The target is a bacterial NIF system FeS cluster assembly NifU C-terminal domain-containing protein.

Target sequence: MREKVVNALNRVRPYLQNDGGDIDLIEITDDMTVKVKLTGACHGCPYAMQTLRAGVEQAIIQEVPEIRHVISA

Starting nanobody, numbered sequentially along the chain: QVQLQESGGGLVQAGGSLRLSCAASGRTFSTAAMGWFRKAPGKEREFVAAIISRDGTIYYADSVKGRFAFSRDNAKNTVYLQMNSLKPEDTAVYYCVALVLARDSNGYPVLKKYWGQGTQVTVSS

Every structure and binding outcome here is a computed prediction, and none was measured.

## Candidate 1: A50G

The first mutation removes the methyl group from the binder's A50, a CDR2 residue that only grazes the target's T51. Introduced into this binder, A50G is a predicted improvement for binding, and the result becomes the working design.

The glycine merely brushes target Y47, but the contacts around it change. The backbone of binder M34 now hydrogen bonds to Y47, and binder I52 leaves target A54 to rest against Y47 and Q50. Removing the methyl probably lets these neighbours settle into a closer fit.

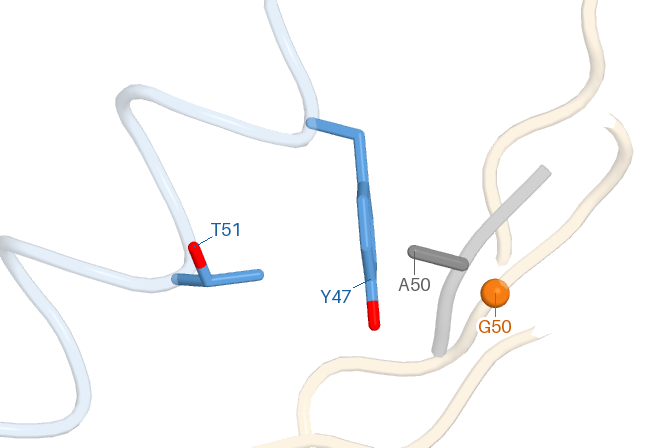
A50G beside target Y47 and T51, with the old residue in gray, the new one in orange and the target's residues in blue. Throughout, dashed lines are the polar contacts of just the one model drawn; the discussion ignores those that don't recur across predictions.

## Candidate 2: I51F

Next door, binder I51 has only a glancing contact with target Y47. With I51F introduced, predicted affinity falls, so isoleucine stays.

The phenylalanine hardly reaches Y47 either. Elsewhere, binder R103 gains a hydrogen bond to target Q62, and binder K113 a salt bridge to target D19. These contacts don't explain the decline.

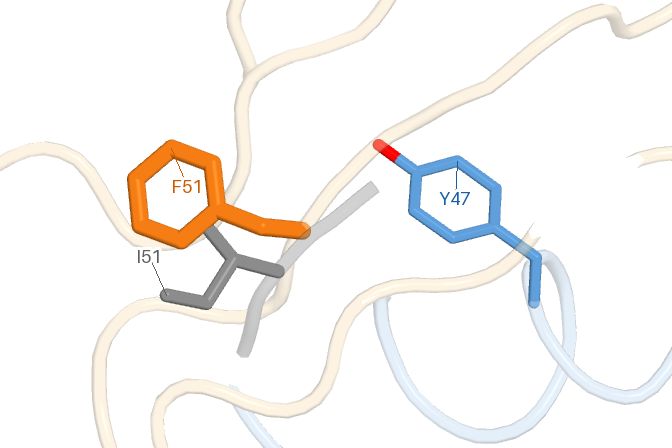
I51F shown with target Y47.

## Candidate 3: L99F

In the binder's CDR3, L99 lies against target Y15 and T51. Relative to the working design, L99F makes the modelled interaction weaker.

Phenylalanine keeps T51 but lets go of Y15. Binder K113 also loses Y15, and binder L111 loses target V12, which suggests that the bigger, flatter ring disturbs a patch where leucine fits.

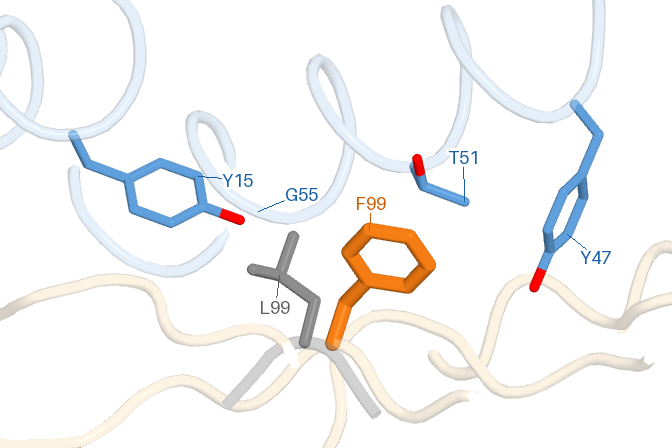
L99F among target Y15, Y47, T51 and G55.

## Candidate 4: G50Y

The binder is changed by G50Y, which puts a large aromatic side chain where glycine skims target Y47. What follows is a severe impairment of predicted binding.

Tyrosine reaches target T51, but the arrangement that came with glycine is undone. Binder M34 loses its hydrogen bond, and binder I52 returns to target A54 at the expense of Y47 and Q50. With glycine ahead of alanine and far ahead of tyrosine, this position seems to serve best by leaving room.

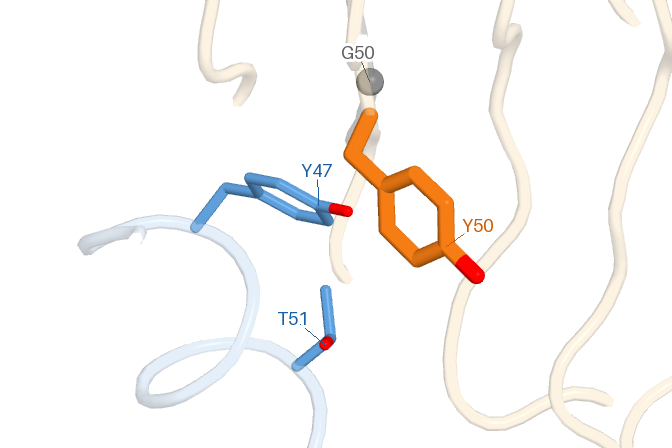
G50Y next to target Y47 and T51.

## Candidate 5: L111I

Binder L111, in CDR3, nestles against target V12, Y15 and G55. L111I is worth a look, because simply moving a branch of the side chain impairs predicted binding.

Isoleucine retains V12 and G55, but both it and binder K113 lose contact with Y15. The two isomers are alike in size and hydrophobicity, so shape is the likely cause.

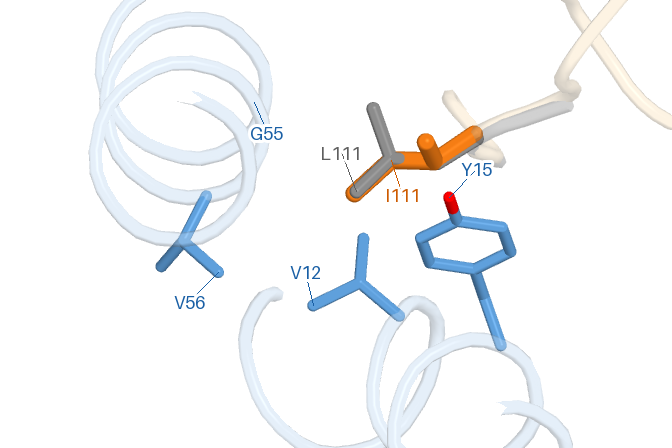
L111I with target V12, Y15, G55 and V56.

## Candidate 6: I52L

The reverse swap comes in CDR2, where binder I52 touches target Y47, Q50 and T51. I52L is a large setback for computed binding.

Leucine holds on to Q50 and T51 but misses Y47. Isoleucine branches closer to the backbone, which may be what allows it to meet that ring as well.

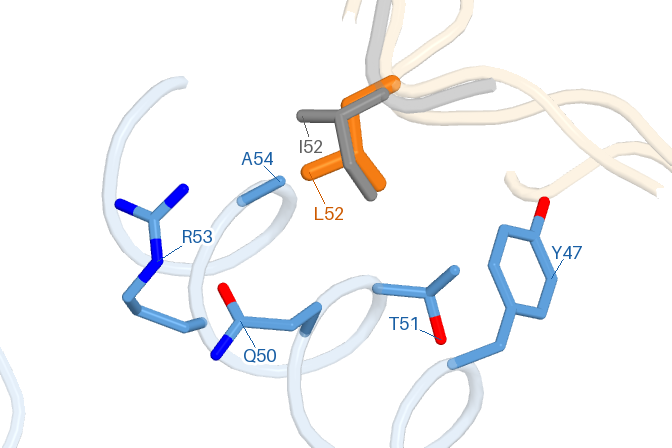
I52L near target Y47, Q50, T51, R53 and A54.

## Candidate 7: Y59T

Binder Y59, also in CDR2, leans on target Y47 and Q50. With Y59T in place, expected affinity drops sharply.

Threonine still touches Y47 but no longer Q50, and binder I52 loses its own contact with Y47. A salt bridge from binder K113 to target D19 does not make up the difference. The short side chain probably cannot cover the surface that the tyrosine ring does.

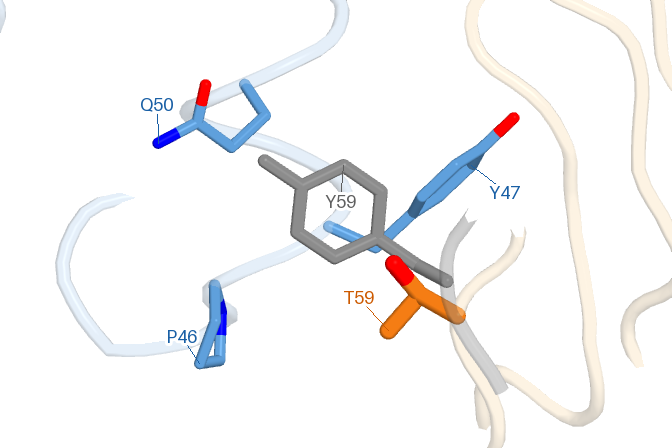
Y59T alongside target P46, Y47 and Q50.

## Candidate 8: R54P

In the binder's CDR2, R54 lies against target E57, forms a salt bridge with it, and hydrogen bonds to the backbone of target R68. Compared with the working design, R54P makes the predicted interaction far weaker.

The model gives no reliable placement for this variant, so there are no new contacts to read. Proline lacks arginine's charge and reach, and it also constrains the backbone. Either difference could be responsible.

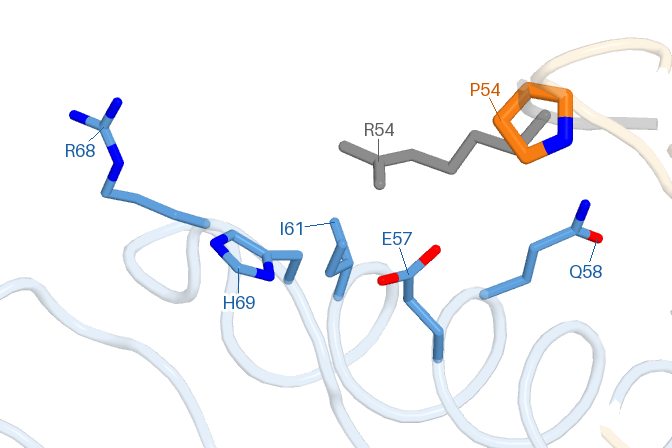
R54P with target E57, Q58, I61, R68 and H69.

## Candidate 9: A32V

A32V enlarges a binder CDR1 residue that only just reaches target A54, G55 and Q58. What follows is an enhancement of predicted binding, and the working design becomes A50G + A32V.

Valine sits snugly against the same residues, and binder Y59 picks up target P46. Because G55 has no side chain, it plausibly leaves a hollow on the target's helix that the extra methyl groups help fill.

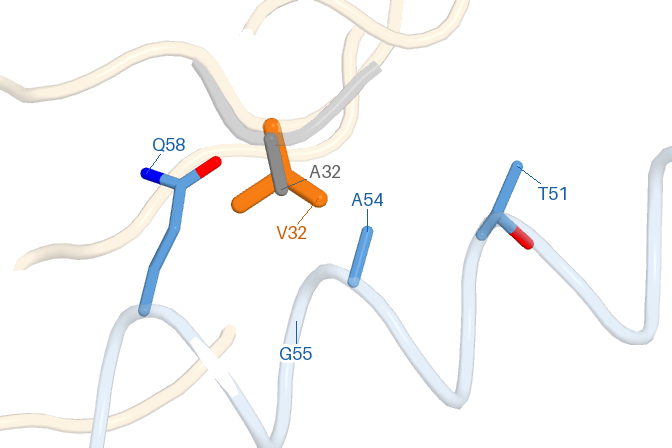
A32V facing target T51, A54, G55 and Q58.

## Candidate 10: V32E

The binder's new V32 rests on target A54, G55 and Q58, and V32E puts a negative charge there. This mutation impairs modelled binding, so valine is kept.

Glutamate retains G55 and Q58 but loses A54. Binder R54 and R103 give up their salt bridges to target E57 and E63, although they gain hydrogen bonds to target Q58 and Q62. A carboxylate is probably costly to bury here, especially on a helix that already carries acidic residues.

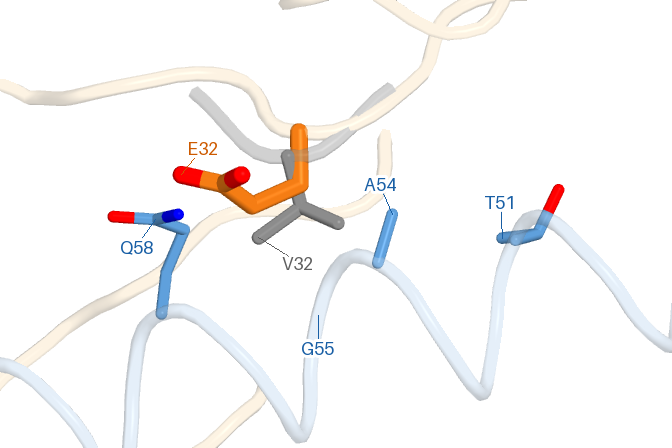
V32E beside target T51, A54, G55 and Q58.

## Candidate 11: L101P

Further along that helix, target Q58, A59 and Q62 support L101 of the binder's CDR3. Introduced here, L101P is a major setback for predicted binding.

Proline touches only Q58, and the losses spread through the loop: binder L99, R103 and L111 come away from target Y15, Q62 and V12, respectively. That pattern suggests proline's rigid backbone changes how CDR3 sits.

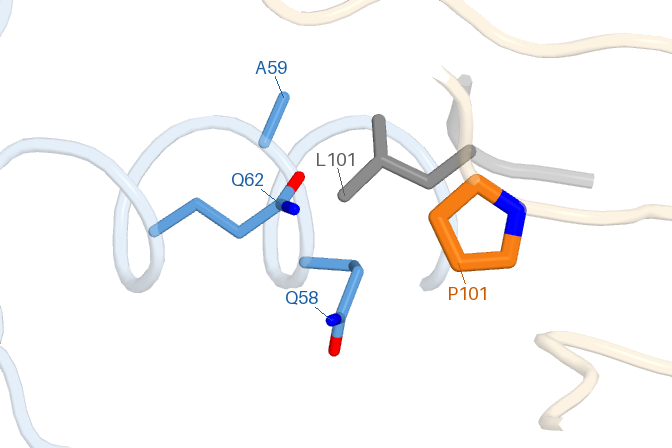
L101P with target Q58, A59 and Q62.

## Candidate 12: Y59D

In the working design, binder Y59 now spans target P46, Y47 and Q50. With Y59D introduced, computed affinity falls.

Aspartate makes only faint contact with Y47, and binder V32 slips off target Q58. As with threonine, the likely problem is a small polar side chain standing in for a broad ring.

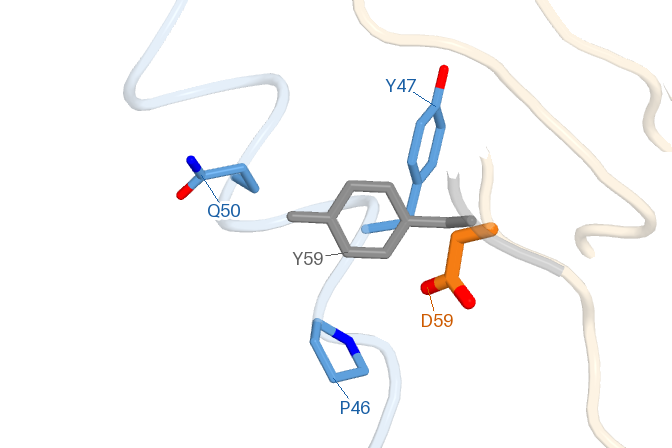
Y59D near target P46, Y47 and Q50.

## Candidate 13: L101H

L101H places a polar ring where the binder's leucine meets target Q58, A59 and Q62. Relative to the working design, the predicted interaction is much weaker.

Histidine looks well connected, touching target G55, Q58 and A59 and hydrogen bonding to Q58 and the G55 backbone. However, both it and binder R103 lose their packing against Q62, and binder V32 loses Q58. The new hydrogen bonds may not repay the cost of burying a polar group and unsettling its neighbours.

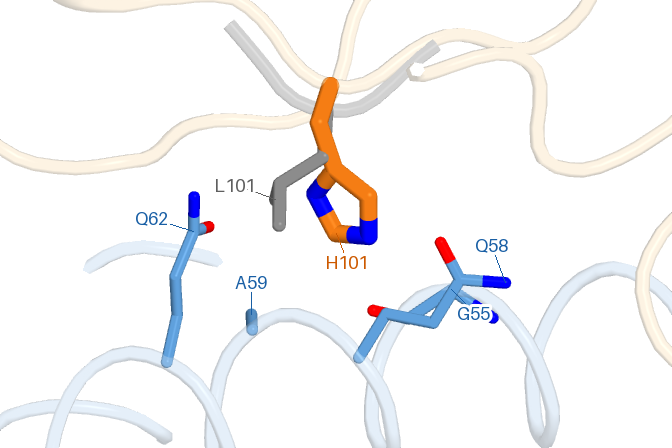
L101H among target G55, Q58, A59 and Q62.

## Candidate 14: L101V

The binder is changed by L101V, which shortens the hydrophobic side chain lying on target Q58, A59 and Q62. Predicted binding is enhanced, and the mutation joins the working design.

Valine keeps the same partners while the contacts around target Q62 reorganize. Binder S30 and R103 hydrogen bond to it and binder P109 settles against it, though R103 gives up its packing there and its salt bridge to target E63. A compact nonpolar residue may let the neighbours approach without proline's rigidity or histidine's polarity.

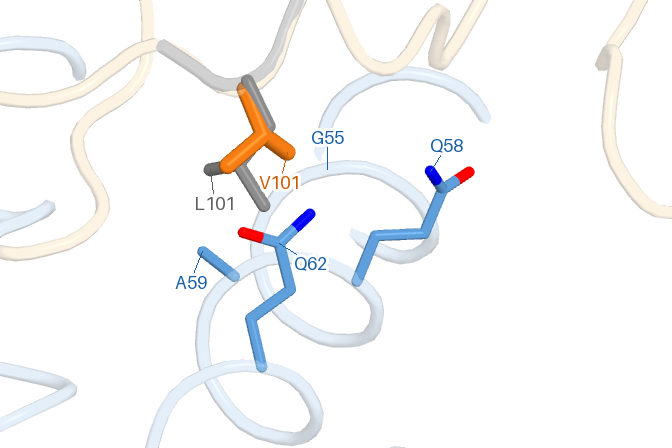
L101V facing target G55, Q58, A59 and Q62.

## Candidate 15: P109S

Binder P109, in CDR3, sits against target A59, Q62 and E63. P109S is worth a look, because a considerable change in chemistry leaves predicted binding about where it was. The working design keeps proline.

Serine still touches A59 and E63, and adds hydrogen bonds to Q62 and E63. Binder R103 recovers its earlier packing and salt bridge, but it and binder S30 lose their hydrogen bonds to Q62, and binder V101 loses contact there too. The gains and losses appear to cancel.

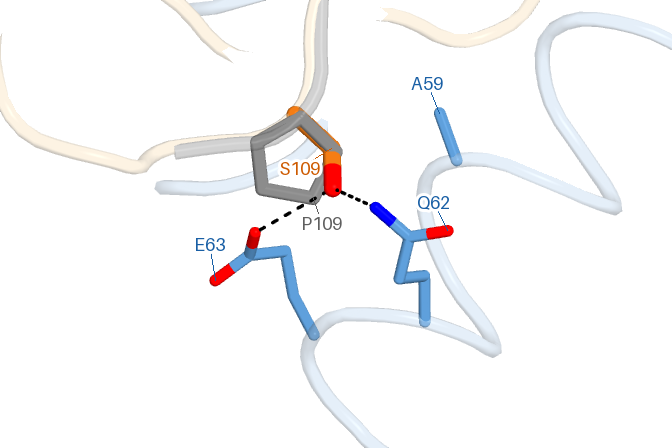
P109S beside target A59, Q62 and E63.

## Candidate 16: L111Q

L111Q brings an amide to the spot where the binder's leucine contacts target V12, Y15 and G55. It is a large setback for modelled binding and is not carried forward.

Glutamine keeps only G55, and among other shifts, binder L99 also loses Y15. Taken with the milder decline for isoleucine, this suggests the patch needs both a nonpolar partner and leucine's particular shape.

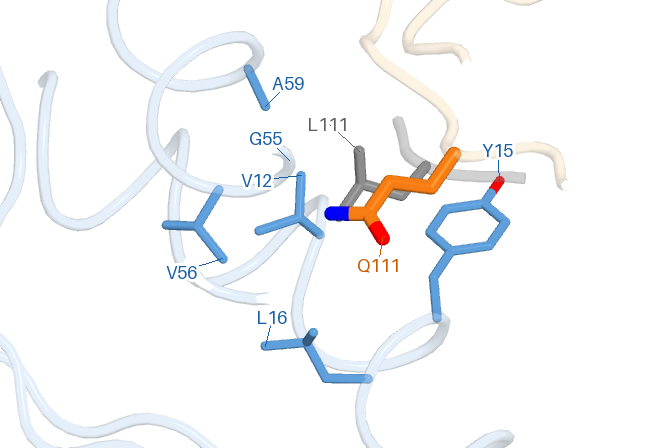
L111Q among target V12, Y15, L16, G55, V56 and A59.

## What this target wants from a binder

The best design overall is A32V + A50G + L101V. It is predicted to bind far better than the starting nanobody, and its interface is modelled with confidence.

Final sequence: QVQLQESGGGLVQAGGSLRLSCAASGRTFSTVAMGWFRKAPGKEREFVAGIISRDGTIYYADSVKGRFAFSRDNAKNTVYLQMNSLKPEDTAVYYCVALVVARDSNGYPVLKKYWGQGTQVTVSS

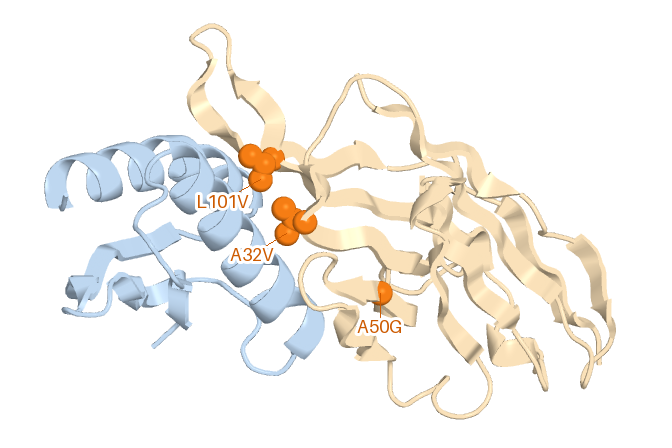
The whole final complex, with the target in pale blue, the binder in pale orange and the changes A32V + A50G + L101V as orange spheres.

The predictions favor closely fitted nonpolar side chains against this target's helices. Around target P46, Y47, Q50 and T51, they prefer the binder's aromatic Y59 and branched I52, with glycine at binder position 50 to leave room. Along the target stretch from A54 to Q62, they favor compact valines at binder positions 32 and 101. Against target Y15, they favor leucines at binder positions 99 and 111, the latter also reaching target V12.

Polar contacts accompany this packing, including hydrogen bonds from the binder's M34 backbone to target Y47 and from binder S30 and R103 to target Q62. The models support keeping binder I51 and R54, while position 109 accepts either proline or serine.

In the binder, the predictions argue against aromatic bulk at 50, 51 or 99, proline at 54 or 101, small polar residues at 59, and charged or polar replacements at 32, 101 or 111. Even swapping leucine and isoleucine is costly at 52 and 111, and an added hydrogen bond or salt bridge is no assurance of better predicted binding when packing is lost along the way.